# Mutations in a nanobody against a bacterial DUF4240 protein

The target is a bacterial DUF4240 domain-containing protein.

Target sequence: MSPQIESIKNLFSELFAKLMAFCLEEDFLQDLGESLEVFYNLQEGEEYEFEPTEEFLFLSWFMLDDCDAEGNSLIDEFVRIYTDELSLQEMQVCQALKETNLTLLQIKGAVPGVSMHLKDVFLGEEFDVTESVGSEGVAENSLLFTRVLRLGEVRFLVGAGIFLDPSVMEPLTQFVTDQFKQDCEDGHHMSFKEFLKNNGELINWWIRAYEKGELFEDGPEDGDPTPKQPEGDNPGGGDNKPLVTC

Starting nanobody, numbered sequentially along the chain: QVQLVESGGGLVQAGGSLRLSCTASGRTSNILVMAWFRQAPGKERDRVSAILVITDTTWYHDSVKGRFTISRDNAKNTVYLQMNSLKPEDTAVYYCAALLLRVREKTEELYYWGQGTQVTVSS

The predicted pose of the binder on its target:
Amino acid sequence: MSPQIESIKNLFSELFAKLMAFCLEEDFLQDLGESLEVFYNLQEGEEYEFEPTEEFLFLSWFMLDDCDAEGNSLIDEFVRIYTDELSLQEMQVCQALKETNLTLLQIKGAVPGVSMHLKDVFLGEEFDVTESVGSEGVAENSLLFTRVLRLGEVRFLVGAGIFLDPSVMEPLTQFVTDQFKQDCEDGHHMSFKEFLKNNGELINWWIRAYEKGELFEDGPEDGDPTPKQPEGDNPGGGDNKPLVTC
Amino acid sequence: QVQLVESGGGLVQAGGSLRLSCTASGRTSNILVMAWFRQAPGKERDRVSAILVITDTTWYHDSVKGRFTISRDNAKNTVYLQMNSLKPEDTAVYYCAALLLRVREKTEELYYWGQGTQVTVSS
């Protein structure tokens, strides 16, 4: 790893640690608990026991994607409070973090201990990420649910992700795409990237339902891998042949 | 429903060290945050440090940063506060606190509290 890349990675790591500690300020603890309920789709009275590999997805979602009614996320509040203490480089990292989203990545290849070659399943971009631990022993075409940070020409994974079997790619992609199309029919005019940014918890909801065996109702055909909803929500998937655009 | 028992307090000279322990029992599976607070005579109770159970992410009050370390032993449901380079200003009753995930329950109390343990730092 070049000295320049190592320096950038260290800056990101130190800043991200400050952001994570910021989540624990007392003013945010009730929001943290409530947002956790949303991210995991918890029902009243439900207890949840967390697995170590999953908790960074929630925390990054809470800091970067979850927002108030005015569209301000926790990282916006962090920048506002610490504006006089952040360097120009740190401000650039914060801006880059704000622009990330949770996504599904297909592993196209790996250099063990060095990097992975990934394809964003939703957005189509292919790239390398610098990753020493996660590149060990990965199976080609496995899926990774996580967040990618881009700083110039270098890319890093933000926290631990969830590895998924290749077989879930089509039904999970279809679910997310159908939700996007429903959102467009409801009059929201956003890009697919903006949709993912605003709705990353839907991916987690699908994965949790899949792991519980709740997606595929017993029957000859499982044509609709939609998570069960507490109330019968029928989004009315549109008849469409158009390209993936709103 | 959660009980917190602190230990490790006592008298120490300035510059010394102490390690506080807090063991949780009861319904510990839904604990989200463990924290240490302190209250000096005539002062409000202030949060000193916290740890998020799901990530072991830590938080420190500026007055203790670099001197105090919070850590956790998951197998024993125990959180620790290692206090180094102690100053007379650190003299207080130290309380362990736990924030529980309470799915869609409304309550005014954010934390469950331990009994407290006295720390006295002499000059």

All structures and binding changes described here are computed predictions, not measurements.

## I54W

For I54W, predicted affinity is down relative to the starting design, which remains the template. Binder Ile54, in CDR2, lies against target Phe50, Glu55 and Phe58. Tryptophan keeps these partners and adds Leu36, so the contacts alone do not explain the loss. The bulky indole may fit poorly here.

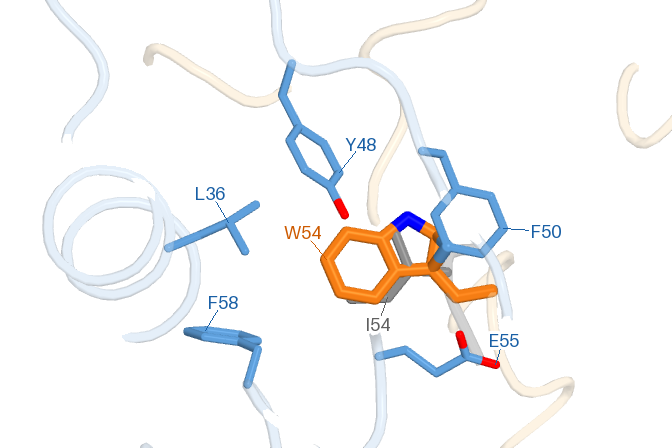
I54W near target Leu36, Phe50, Glu55 and Phe58, with the old side chain in gray, the new one in orange and target residues in blue. Dashes in these pictures mark polar contacts in a single prediction; the text goes by what most predictions agree on, which may be fewer bonds.

## R104G

In the R104G variant, the modelled interaction with the target is strengthened. Binder Arg104, in CDR3, only grazes target Glu37, Leu42, Gln43 and Glu44, forming no salt bridge despite the nearby acids. Glycine retains a faint contact with Glu37, and binder Thr55 gains one with target Leu59. Removing a long, poorly engaged side chain may let the loop settle more easily. This variant becomes the template.

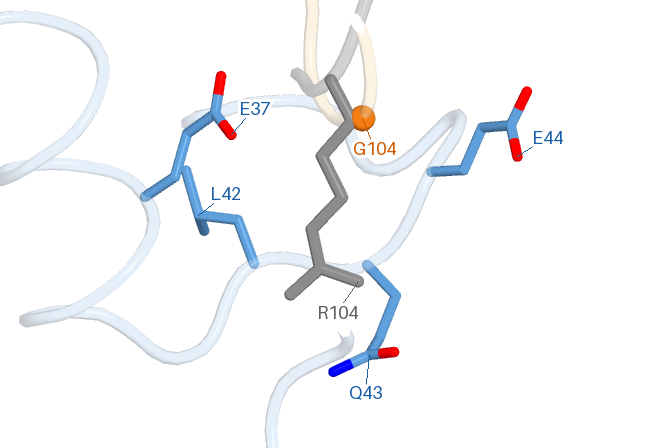
R104G beside target Glu37, Leu42, Gln43 and Glu44.

## L32V and I54V

The L32V/I54V variant is expected to lose a great deal of affinity and is dropped. In CDR1, binder Leu32 brushes target Gly33 and Leu36, whereas valine rests against Leu36. Binder Val54 keeps target Phe50 and Glu55 but trades Phe58 for Pro52. Shorter side chains may fill this hydrophobic surface less well, although neither mutation is tested alone.

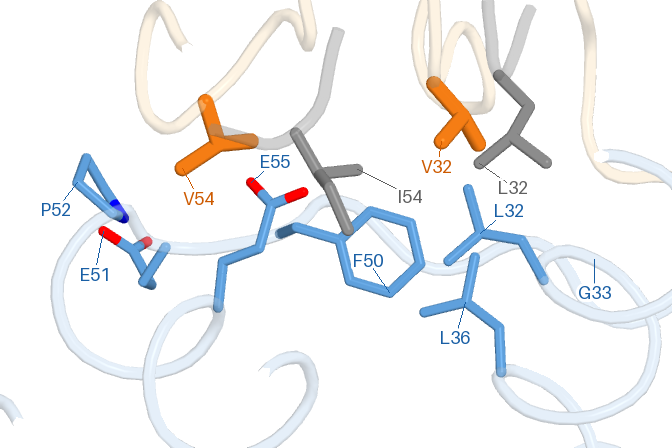
L32V and I54V with target Gly33, Leu36, Phe50, Pro52 and Glu55.

## L99H and L101F

With L99H and L101F together, predicted affinity is up, and both CDR3 mutations enter the template. Binder His99 preserves the leucine's contact with target Leu29 and adds a hydrogen bond to its backbone, which a leucine side chain cannot make. Binder Phe101 keeps target Gly33 and Glu37, and its larger ring also reaches Leu36, Leu42 and Tyr48.

Elsewhere, binder Leu32 meets target Leu32, binder Tyr111 settles against target Glu26 and Leu29, and binder Thr57 loses target Leu24. The gain cannot be assigned to either mutation separately.

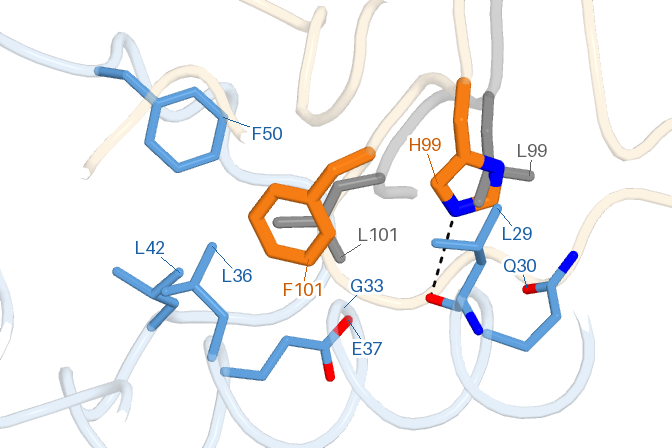
L99H and L101F with target Leu29, Gly33, Leu36, Glu37 and Leu42.

## L52E

In the L52E variant, the predicted interaction is severely weakened. Binder Leu52, in CDR2, sits against target Leu24 and Leu59, but with glutamate the nanobody cannot be placed reliably on the target. The likely cause is the cost of burying a charge among nonpolar side chains. The template keeps leucine.

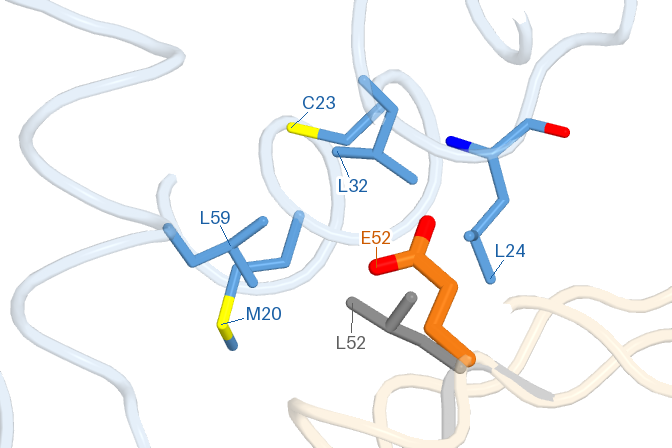
L52E laid onto the template's pose, near target Met20, Leu24 and Leu59.

## Y111N

The Y111N variant is predicted to lose affinity, so tyrosine stays. Binder Tyr111, in CDR3, hydrogen-bonds to target Glu26 and lies against Glu26 and Leu29. Asparagine is also polar but appears too short to hold either partner. Binder His99 also loses its hydrogen bond to the target backbone, while binder Thr57 regains target Leu24.

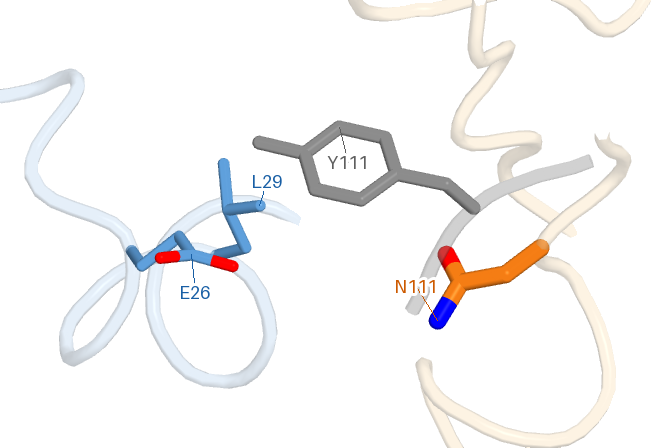
Y111N beside target Glu26 and Leu29.

## T107A

For T107A, computed affinity is essentially flat, and the template is unchanged. Binder Thr107, in CDR3, makes a backbone hydrogen bond to target Gln30, which alanine only skims. That bond appears to contribute little.

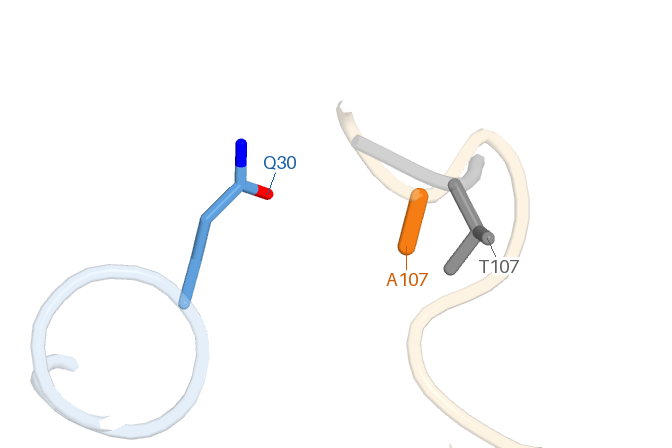
T107A beside target Gln30.

## G104Q and L110I

In the G104Q/L110I variant, the modelled interaction is preserved, and neither CDR3 mutation is adopted. Binder Gln104 loses the glycine's backbone hydrogen bond to target Glu37 and finds no stable partner. Binder residue 110 shifts from target Leu29 to Glu26.

Nearby, binder Val103 releases target Glu37, Leu42 and Gln43, while binder Arg102 forms a salt bridge with Glu37 and a hydrogen bond to the Gln43 backbone. The loop seems to exchange one set of contacts for another of similar value.

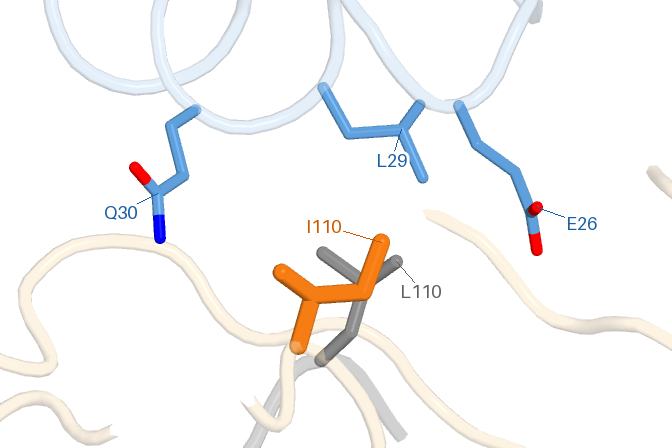
L110I with target Glu26, Leu29 and Gln30.

## T55W

The T55W variant is expected to gain affinity and becomes the template. Binder Thr55, in CDR2, contacts target Glu55 and Phe56. Tryptophan spreads across target Leu36, Pro52, Glu55 and Phe58 and hydrogen-bonds to the Thr53 backbone. The indole probably suits this site because it combines a broad nonpolar face with a hydrogen-bond donor. Binder Thr57 also gains a hydrogen bond to target Glu55, while binder Ile54 gives up target Phe58.

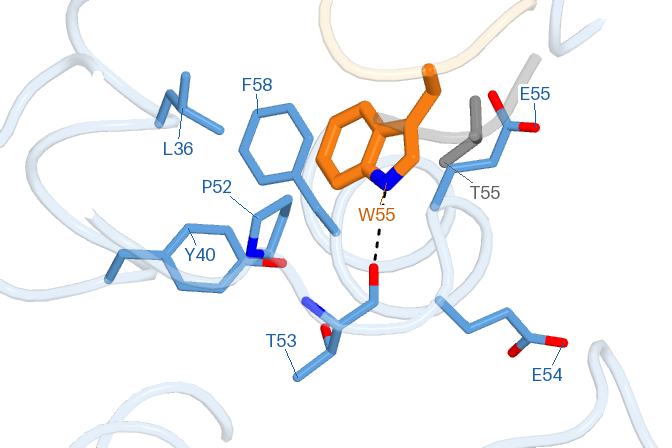
T55W among target Leu36, Pro52, Thr53, Glu55 and Phe58.

## S29W

For S29W, predicted affinity is about level with the template, which retains serine. Binder Ser29, in CDR1, touches target Tyr48, whereas tryptophan makes no lasting contact. The serine's contact therefore seems dispensable.

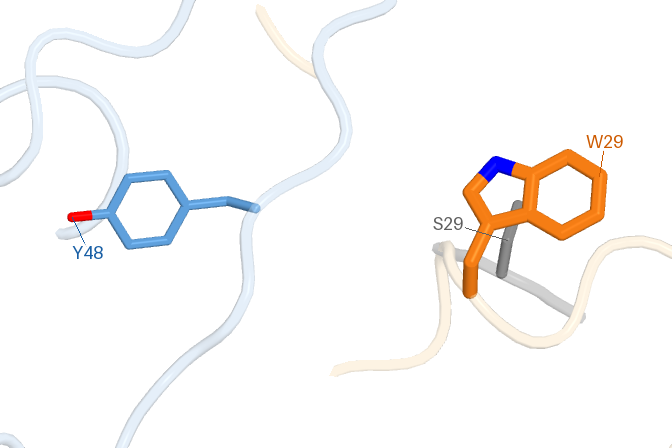
S29W near target Tyr48.

## I54L and D56S

In the I54L/D56S variant, the computed interaction is maintained, and neither CDR2 mutation is carried forward. Binder Leu54 meets target Leu36 and Phe50 just as isoleucine does. Binder Asp56 has only marginal contact with target Glu55, while serine hydrogen-bonds to it through both backbone and side chain. Removing a like charge and adding bonds looks favorable, but the pair brings no net gain.

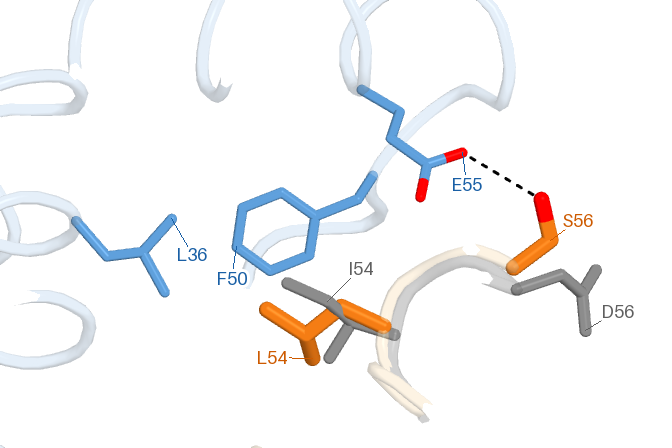
I54L and D56S with target Leu36, Phe50 and Glu55.

## I54F

The I54F variant is predicted to keep the template's affinity and is not adopted. Binder Phe54 contacts the same target residues as isoleucine, Leu36 and Phe50. With Trp55 beside it, the position appears to accept several hydrophobic shapes. The earlier tryptophan and valine variants had Thr55, so they are not directly comparable.

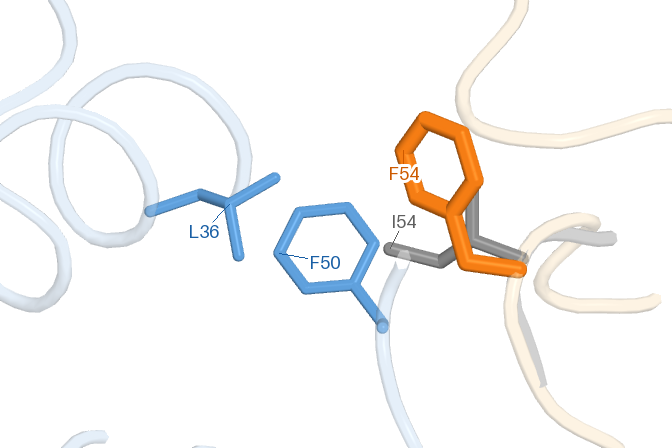
I54F against target Leu36 and Phe50.

## T58W and F101L

With T58W and F101L, predicted affinity is little changed, and the template stands. Binder residue 58, in CDR2, scarcely reaches target Ala21 and Leu24 as either threonine or tryptophan. Restoring binder Leu101 keeps target Gly33 and exchanges Leu36, Leu42 and Glu47 for Glu37, while binder framework residue Phe37 gains target Glu26. Phenylalanine may thus be unnecessary at position 101, though the accompanying mutation leaves this uncertain.

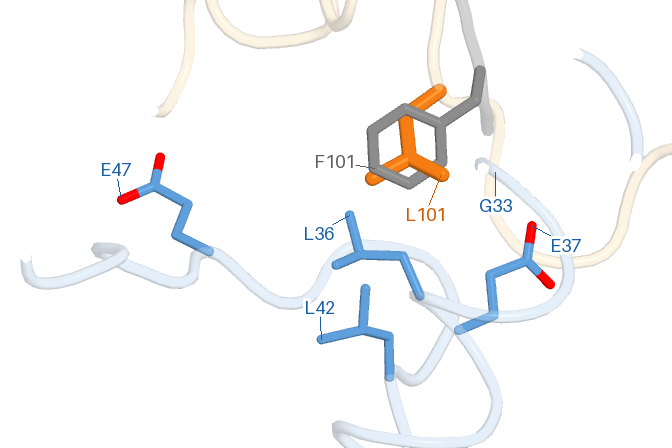
F101L with target Gly33, Leu36, Glu37, Leu42 and Glu47.

## T58F

In the T58F variant, the modelled interaction holds steady, and threonine is retained. Binder Phe58 stays at the fringe of target Ala21 and Leu24, suggesting that added bulk here is poorly placed to reach the surface.

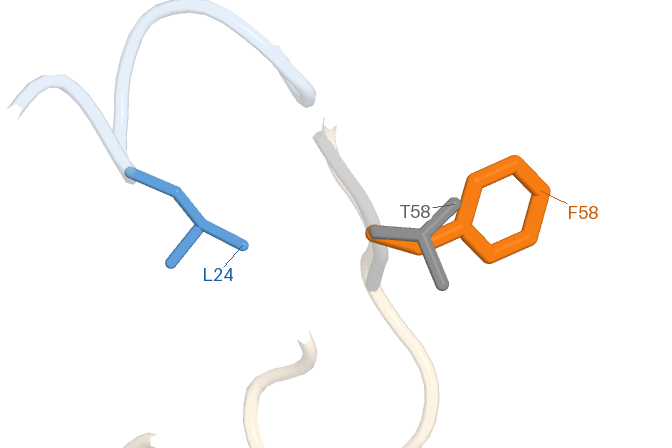
T58F near target Leu24.

## S29Y

The S29Y variant is expected to bind about as well as the template and is set aside. Like tryptophan, tyrosine at binder position 29 loses the serine's contact with target Tyr48 and forms no stable replacement.

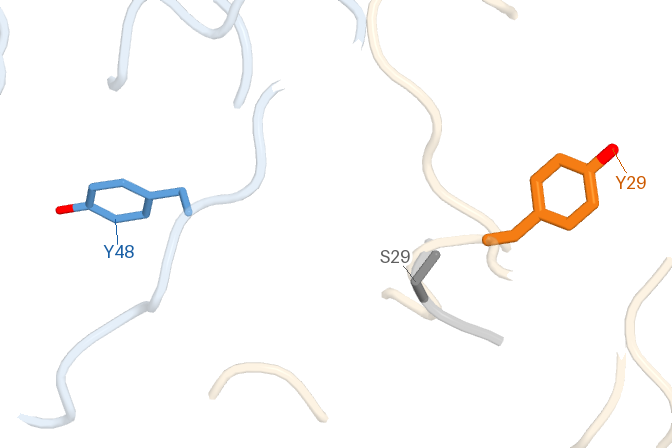
S29Y near target Tyr48.

## Final design

The best design carries T55W, L99H, L101F and R104G. It is predicted to bind far better than the starting nanobody, and its interface is modelled with confidence.

Final sequence: QVQLVESGGGLVQAGGSLRLSCTASGRTSNILVMAWFRQAPGKERDRVSAILVIWDTTWYHDSVKGRFTISRDNAKNTVYLQMNSLKPEDTAVYYCAAHLFRVGEKTEELYYWGQGTQVTVSS

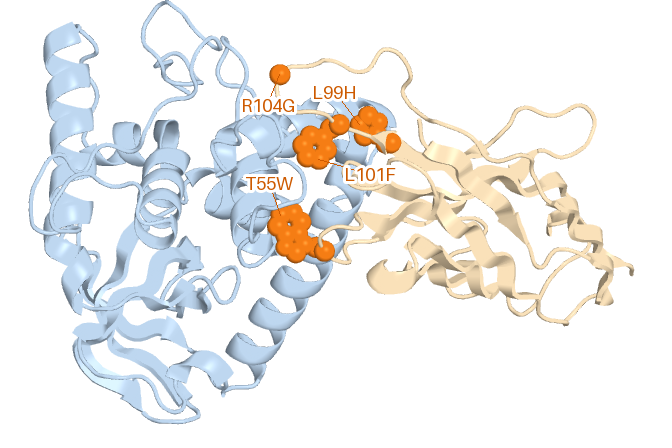
The final complex, with the target in pale blue, the binder in pale orange and the side chains that differ from the start as orange spheres.

## What the predictions favor

The predictions favor a hydrophobic CDR2. Binder Leu52 covers target Leu24 and Leu59, and binder Trp55 combines broad packing with a bond to the target Thr53 backbone. Beside Trp55, isoleucine, leucine or phenylalanine at position 54 can cover target Leu36 and Phe50. Binder Arg47, Thr57 and Trp59 also engage the region around target Leu24, but their preferences are untested.

In CDR3, the favored side chains both pack and hydrogen-bond: Tyr111 at target Glu26 and Leu29, and His99, introduced alongside Phe101, at target Leu29. Binder position 101 appears to accept phenylalanine or leucine. Position 104 does better with glycine than arginine, although glutamine is tolerated together with L110I.

The changes to avoid are a negative charge at binder position 52, shortening Tyr111 to asparagine, paired valines at 32 and 54, and tryptophan at 54, at least next to Thr55. Aromatic rings at binder positions 29 and 58 bring no predicted benefit.